Student: The target is a DUF3293 domain-containing protein from Vibrio.

Target sequence: MRKYQINDWLWQAYASTHFVFSLPFPSPEFSIITAWNPQSCRLSYRENRANNEQLCQQFNSYPWAPVLAGDAAFEWVEESFAVAICLELALNLGRKFEQNAIFYVQNETVFLHSCIDSRCDELGVLSERIYVSG

Starting nanobody, numbered sequentially: QVQLVESGGGLVQAGGSLRLSCAASGSILSNYAVGWYRQAPGKQRELVAAINYFGATYYADSVKGRFTLSRDNAKNTVYLQMNSLKPEDTAVYYCNVDSRSDYWGQGTQVTVSS

Predicted structure:
């Protein structure tokens, strides 16, 4: 049987992700990472919070801020982090916490990177992916 | 490791209907994204329909309006209702969860005659 690959419809769901930043994060380069729902398996809020605490401990002294990541309607939401680390470290953390993908933001452009293989898509301007209720 | 069993395939005339079942043991299927795939001879396996753990669904354009996913959590089962079947729907149908453990069952054959 073939190695695990992210299903195309899940990849498109990830590519539609919108964000809410509760604090300004002015870094020209940063990653958006979560430890919620490893292996795409739904866990309880308590378990996901514990996973995120472990992830946050890996940021050391790099600047970071909380971010909500969710679908375009924000009907499904994951607590995440914006963190000023390079792409290579972000991918290593994503793999360590069994995530399928991470986001990388460079000069206001959002990229979706697979943690599983080399797949990467440019998603466009971050300001167009900020969730606005209503 | 999620192990899945497909059933419900068969021979049907064009315009007919079949309902496929995807049953799991050892894992709670509703915590996963579950997809139905099909593979015709000489072609790559393709995703035709999926449902994720919060209930959002996906349908390939070739099956929209004809195929419907449903989930019975009490039976730990996902169904694919296939209506208005066409000869080009002929394939082996598989279900799979989106997980790091890549398991594929034997599938269930669907044959649509004209």
């Amino acid at each position: 049987m073939r190695k695990y690959q992210i299903n195309d419809w899940l990849w498109q769901a990830y590519a539609s992700t919108h964000f809410v930043f509760s604090l300004p994060f002015p870094s020209p380069e940063f990653s958006i990472i979560t430890a919620w729902n490893p292996q795409s398996c739904r866990l309880s809020y308590r378990e996901n919070r514990a996973n995120n605490e472990q992830l946050c401990q890996q940021f050391n002294s790099y600047p970071w801020a909380p971010v909500l990541a969710g679908d375009a309607a924000f009907e499904w939401v994951e607590e995440s982090f914006a963190v000023a680390i390079c792409l290579e470290l972000a991918l290593n953390l994503g793999r360590k916490f069994e995530q399928n993908a991470i986001f990388y933001v460079q000069n206001e452009t959002v990229f979706l990177h697979s943690c599983i293989d080399s797949r990467c898509d440019e998603l466009g301007v971050l300001s167009e992916r900020i969730y606005v209720s209503g | 490791q999620v192990q899945l069993v497909e059933s419900g395939g068969g021979l049907v005339q064009a315009g007919g209907s079949l309902r496929l079942s995807c049953a799991a043991s050892g894992s709670i299927l509703s915590n996963y994204a579950v997809g139905w795939y099909r593979q015709a001879p000489g072609k790559q396996r393709e995703l035709v329909a999926a449902i994720n753990y919060f209930g959002a669904t996906y349908y390939a354009d070739s099956v929209k309006g004809r195929f419907t996913l449903s989930r019975d959590n009490a039976k730990n089962t996902v169904y694919l209702q296939m209506n208005s079947l066409k000869p080009e729907d002929t394939a082996v149908y598989y279900c799979n969860v989106d997980s790091r453990s890549d398991y594929w069952g034997q599938g269930t054959q669907v044959t649509v005659s004209s």

All structures and mutation effects here come from computational prediction, with nothing measured.

The first mutant combines Y58L and R100D. The binder's Tyr58 rests on target Trp9, while its Arg100 lies against target Tyr4 and Gln39 and hydrogen-bonds to Asn100. What happens?

Tutor: The pair is predicted to be deleterious, and no reliable pose emerges. A smaller surface against Trp9 or the charge reversal could be responsible. The starting sequence remains our template, the best design so far, against which each mutant is compared.

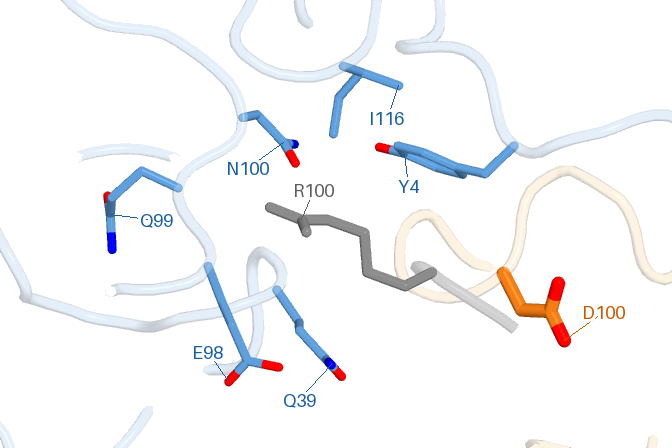
R100D laid onto the template's pose near target Tyr4, Gln39 and Asn100, with the old side chain gray, the new orange and the target blue. Throughout, dashed lines are the polar contacts of just the one model drawn; a bond that most other predictions lack is treated as absent in the text.

Student: What about Y58A with D102I? Tyr58 in CDR2 has that Trp9 contact, and Asp102 in CDR3 only grazes target Met1 and Arg2.

Tutor: That gives a predicted loss, with the binder's placement uncertain. Both mutants so far remove the Tyr58 ring, which suggests it matters, though neither isolates it.

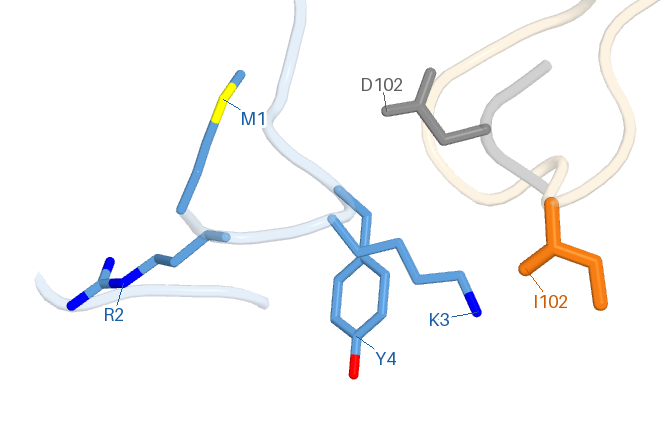
D102I beside target Met1 and Arg2.

Student: And I51N with D102S? The binder's Ile51 just brushes target Trp9, and its Asp102 is similarly peripheral.

Tutor: Together they are predicted to be neutral, so the template stays. There is no dependable pose to interpret, but neither original residue seems to have much contact to lose.

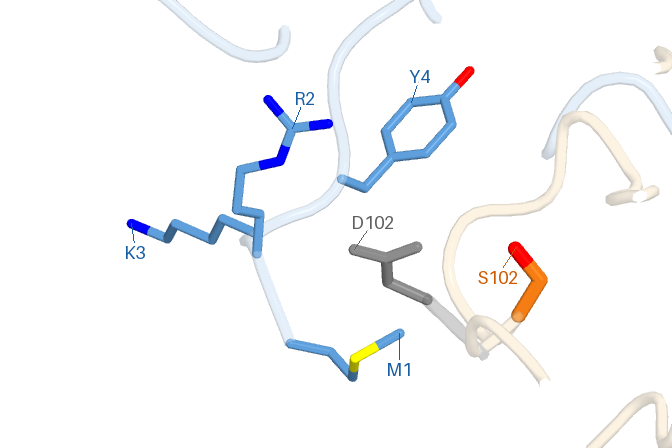
D102S laid onto the template's pose near target Met1 and Arg2.

Student: Phe54 in CDR2 leans on target Trp76. How does F54L fare?

Tutor: It is predicted to be deleterious. Leucine's contacts are unresolved, but it remains hydrophobic, so the loss may reflect Trp76 preferring a broad, flat partner.

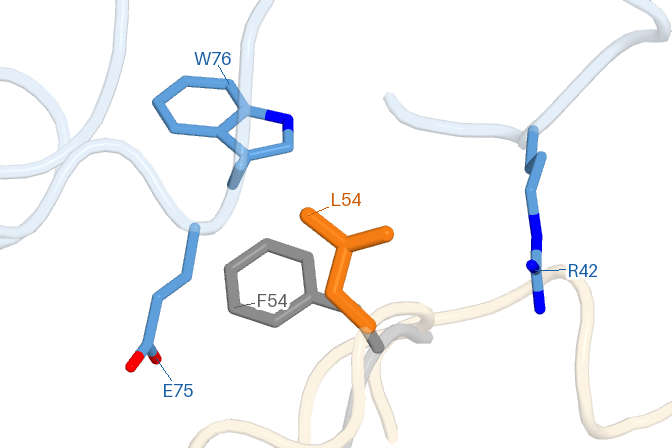
F54L near target Arg42, Glu75 and Trp76.

Student: Suppose F54I replaces that same ring, and N52Y replaces the binder's Asn52, which touches target Trp9.

Tutor: The result is a predicted loss, without a trustworthy pose. Isoleucine may be a poor substitute for a ring, or tyrosine may crowd Trp9.

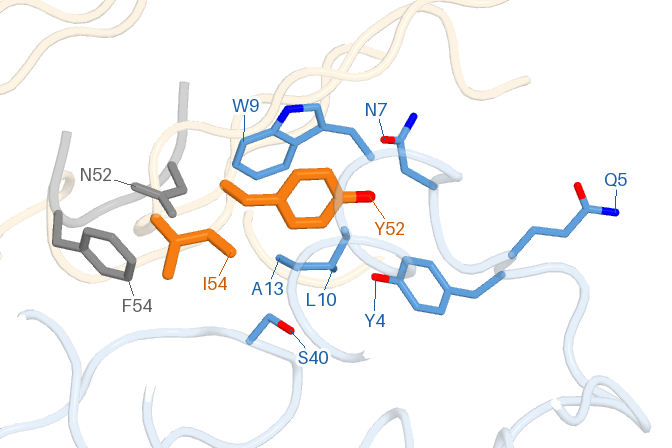
N52Y and F54I with target Trp9, Leu10 and Ala13.

Student: Tyr53 in CDR2 sits against target Ser40, Arg42 and Trp76, with a backbone hydrogen bond to Arg42. What does Y53K do?

Tutor: Lysine is predicted to be deleterious, and the arrangement of the complex becomes unclear. It plausibly gives up ring packing while bringing a positive charge close to Arg42.

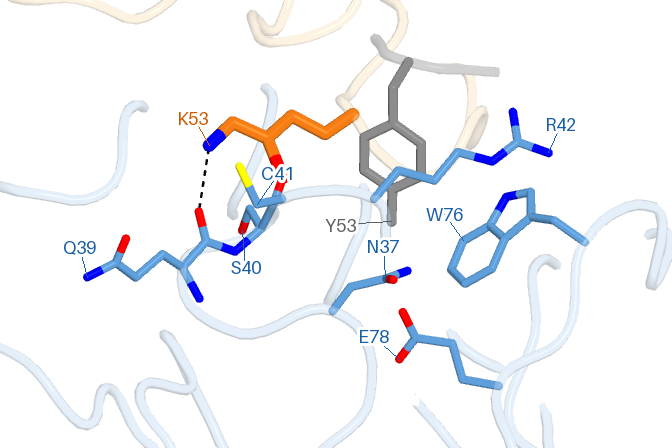
Y53K among target Ser40, Arg42 and Trp76.

Student: What if Y53A changes that tyrosine, while Y58F changes the one on target Trp9?

Tutor: This mutant also shows a predicted loss and cannot be placed reliably. Alanine removes a whole ring and phenylalanine only a hydroxyl, so Y53A is the likelier cause, though their effects are not separated.

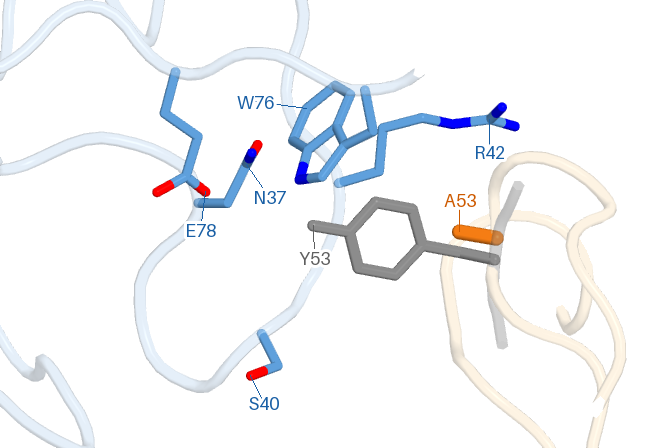
Y53A near target Ser40, Arg42 and Trp76.

Student: How about Y58L with S99N? Alongside Tyr58's contact with Trp9, this alters Ser99 in CDR3, which skims target Tyr4 and Gln39.

Tutor: The combination is predicted to be deleterious, with no clear pose. Leucine may cover Trp9 less well than a ring does, but Asn99 could contribute too.

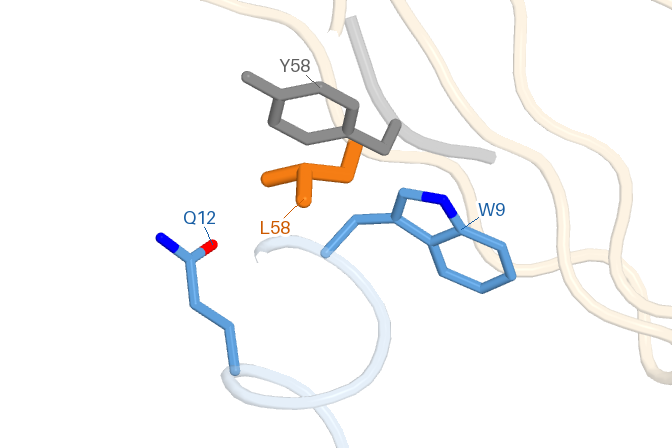
Y58L beside target Trp9 and Gln12.

Student: Next come N52A and F54W, where the binder's Asn52 meets target Trp9 and its Phe54 meets target Trp76.

Tutor: They bring a predicted gain, and both enter the template. Ala52 still touches Trp9, although the binder's Ala33 no longer does. Trp54 keeps the Trp76 contact and also reaches target Leu10. Its larger ring may span this hydrophobic patch better, but neither mutation can take sole credit.

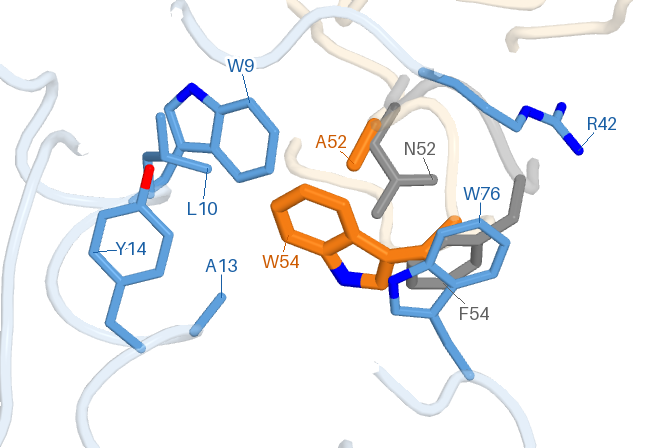
F54W and N52A with target Trp9, Leu10 and Trp76.

Student: With Trp54 now against target Leu10 and Trp76, what follows from W54V?

Tutor: A large predicted loss follows. No pose is convincing, but valine is probably too short to bridge those residues. That agrees with the earlier loss for leucine here.

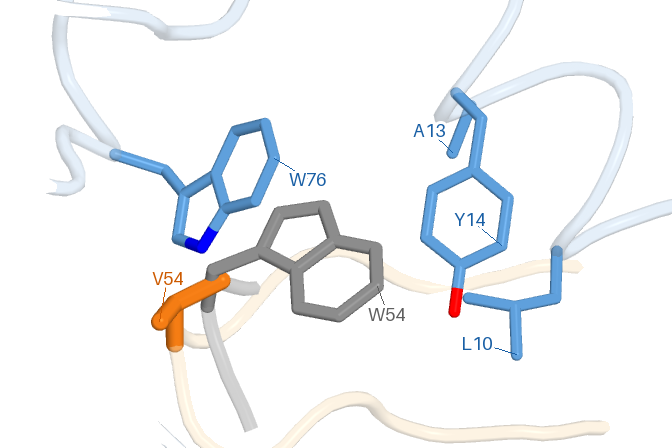
W54V near target Leu10, Tyr14 and Trp76.

Student: The template's Ser99 makes only glancing contact with target Tyr4. What about S99T?

Tutor: It is predicted to be beneficial and is carried forward. Thr99 still hardly reaches Tyr4. Elsewhere, the binder's Ala33 regains target Trp9, while its Arg100 loses packing on target Glu98 and hydrogen bonds to the backbone of Glu98 and Gln99. These contacts do not readily explain the gain.

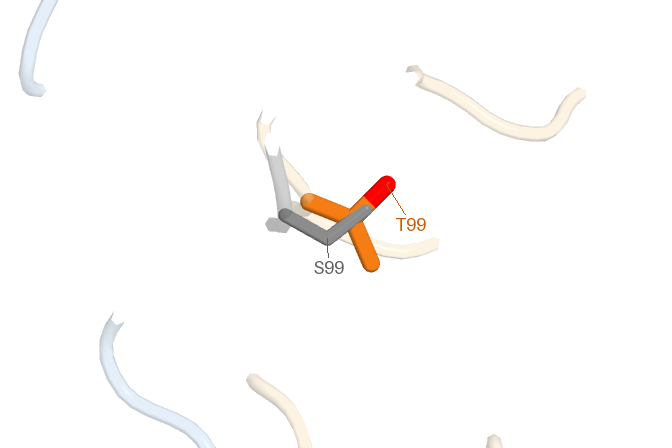
S99T, with no target residue close enough to be drawn.

Student: The binder's Tyr53 now hydrogen-bonds to target Asn37 and Glu78, and nestles among Asn37, Ser40, Arg42 and Trp76. How does Y53F compare?

Tutor: The change is predicted to be neutral, and the template keeps tyrosine. Phenylalanine preserves the packing without those hydrogen bonds, so the ring appears to matter more than the hydroxyl. An interface hydrogen bond often just replaces one to water.

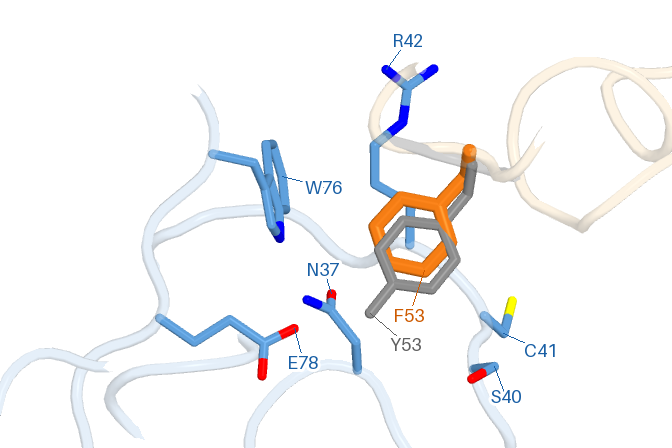
Y53F among target Asn37, Arg42, Trp76 and Glu78.

Student: Consider Y32L with W54F. Tyr32 in CDR1 lies on target Cys41, and Trp54 currently contacts target Leu10, Tyr14 and Trp76.

Tutor: That pair is predicted to be strongly deleterious. Leu32 still meets Cys41, and Phe54 touches target Leu10, Ala13 and Trp76, but not Tyr14. The smaller side chains may cover similar sites less fully, though the contacts alone hardly explain so large a loss or show which mutation causes it.

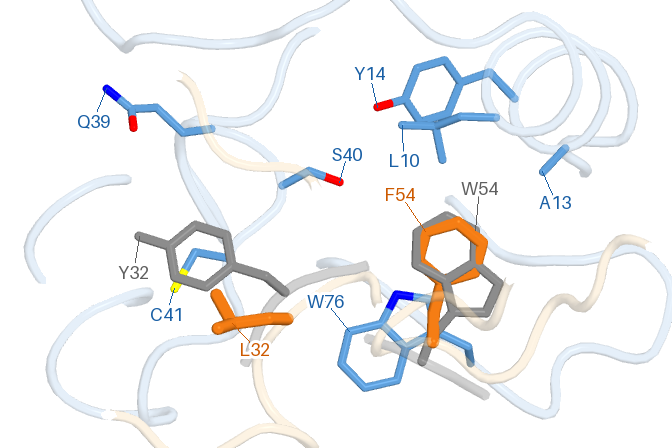
W54F and Y32L with target Leu10, Tyr14, Cys41 and Trp76.

Student: What of N31Y with I51P? Asn31 in CDR1 rests against target Arg42, their backbones hydrogen-bonded, while the binder's Ile51 scarcely meets target Trp9.

Tutor: The predicted loss is large, and the pose is undetermined. Proline lacks a backbone NH and could distort the strand entering CDR2, while a bulky tyrosine might disturb the pairing with Arg42.

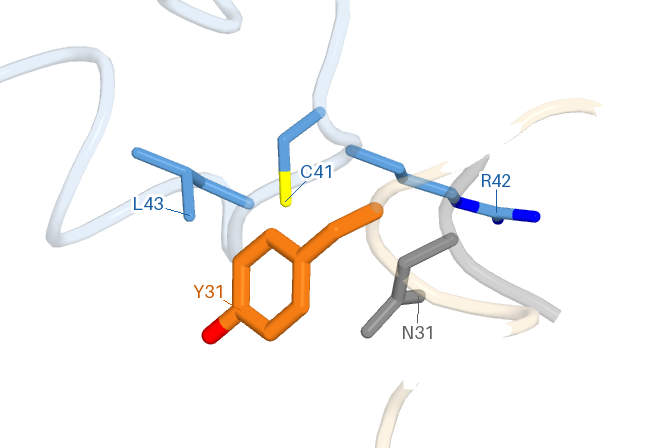
N31Y laid onto the template's pose near target Cys41, Arg42 and Leu43.

Student: And N31Q with Y32G, at the CDR1 residues touching target Arg42 and Cys41, respectively?

Tutor: They are predicted to be highly deleterious, leaving no reliable contacts to inspect. Glycine removes the side chain that meets Cys41 and may loosen the loop. The longer glutamine could also fit poorly.

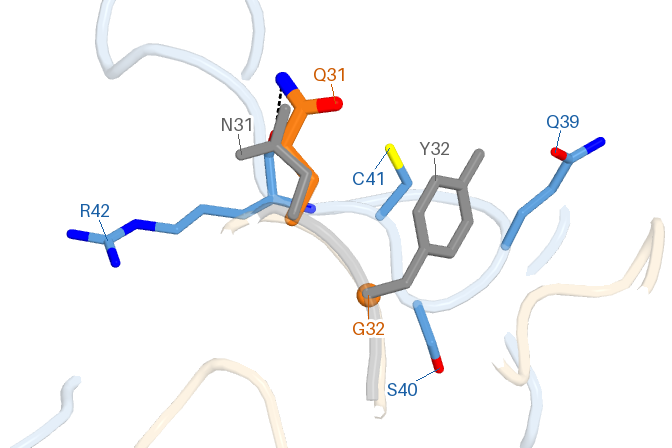
N31Q and Y32G beside target Cys41 and Arg42.

Student: The binder's Ala52 sits against target Trp9. What is the effect of A52G?

Tutor: It produces a predicted loss. Gly52 only grazes Trp9, and the binder's Tyr53 loses its hydrogen bonds to target Asn37 and Glu78. The binder's Trp54 picks up Trp9, and its Arg100 bonds to the backbone of target Glu98, apparently without compensating. Alanine's methyl group may both fill a small space and steady CDR2.

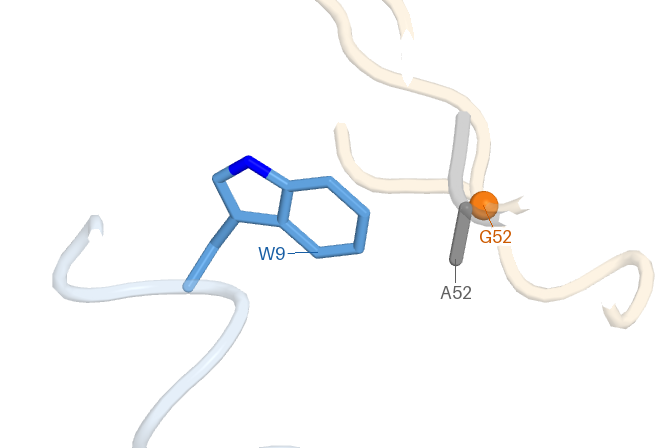
A52G next to target Trp9.

Student: Ala33 in CDR1 also contacts target Trp9. How does A33N fare?

Tutor: It yields a large predicted gain and joins the template. Asn33 stays against Trp9 and adds a hydrogen bond to target Ser40. The amide seems long enough to reach a polar partner on the target's loop without sacrificing packing.

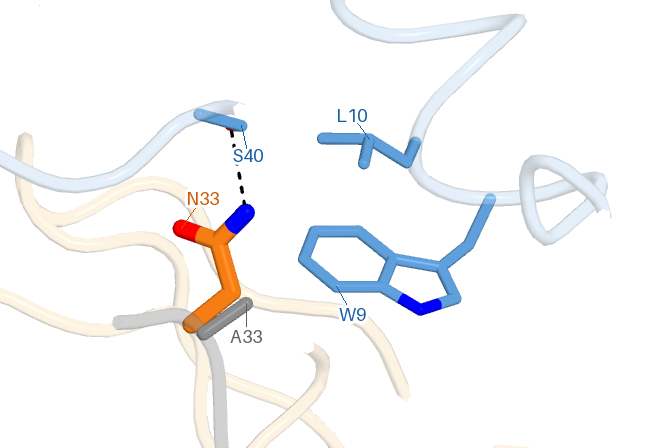
A33N with target Trp9, Leu10 and Ser40.

Student: Which design is best overall?

Tutor: The one carrying A33N, N52A, F54W and S99T, which shows a large predicted gain over the start and a confidently modelled interface.

Its sequence is: QVQLVESGGGLVQAGGSLRLSCAASGSILSNYNVGWYRQAPGKQRELVAAIAYWGATYYADSVKGRFTLSRDNAKNTVYLQMNSLKPEDTAVYYCNVDTRSDYWGQGTQVTVSS

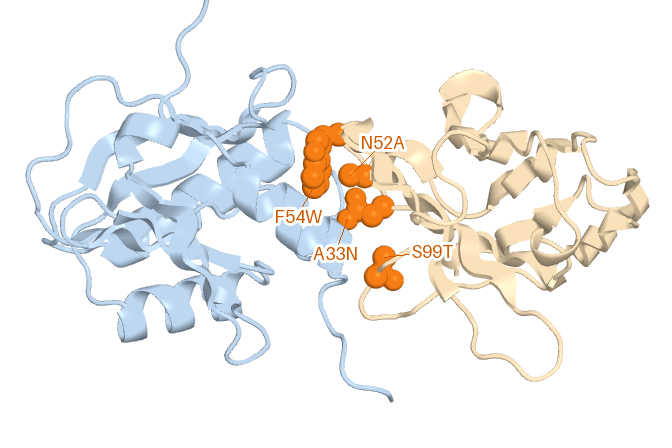
The final complex, with the target pale blue, the binder pale orange and side chains that differ from the start as orange spheres.

Student: So what does this target want from a binder?

Tutor: The predictions favor covering its Trp9 and Trp76 while gripping its loop from Ser40 to Arg42. Against Trp76, they favor an aromatic ring at binder position 53, either tyrosine or phenylalanine, and tryptophan at 54, which also reaches target Leu10. Around Trp9 sit the binder's Asn33, Leu47, Ala50, Ala52 and Tyr58, with alanine preferred to glycine at 52.

Along the target loop, the binder's Asn33 bonds to Ser40, its Tyr32 covers Cys41 and its Asn31 pairs with the Arg42 backbone. In CDR3, Asp98 hydrogen-bonds to target Tyr4 and Asn7, and Arg100 to target Asn100. Threonine is favored over serine at 99, for reasons that remain unclear.

The predictions argue against lysine at binder position 53, aliphatic residues at 54 and glycine at 52. They also suggest keeping Asn31, Tyr32, Tyr58 and Arg100 and avoiding proline at 51, although that advice rests only on paired mutations.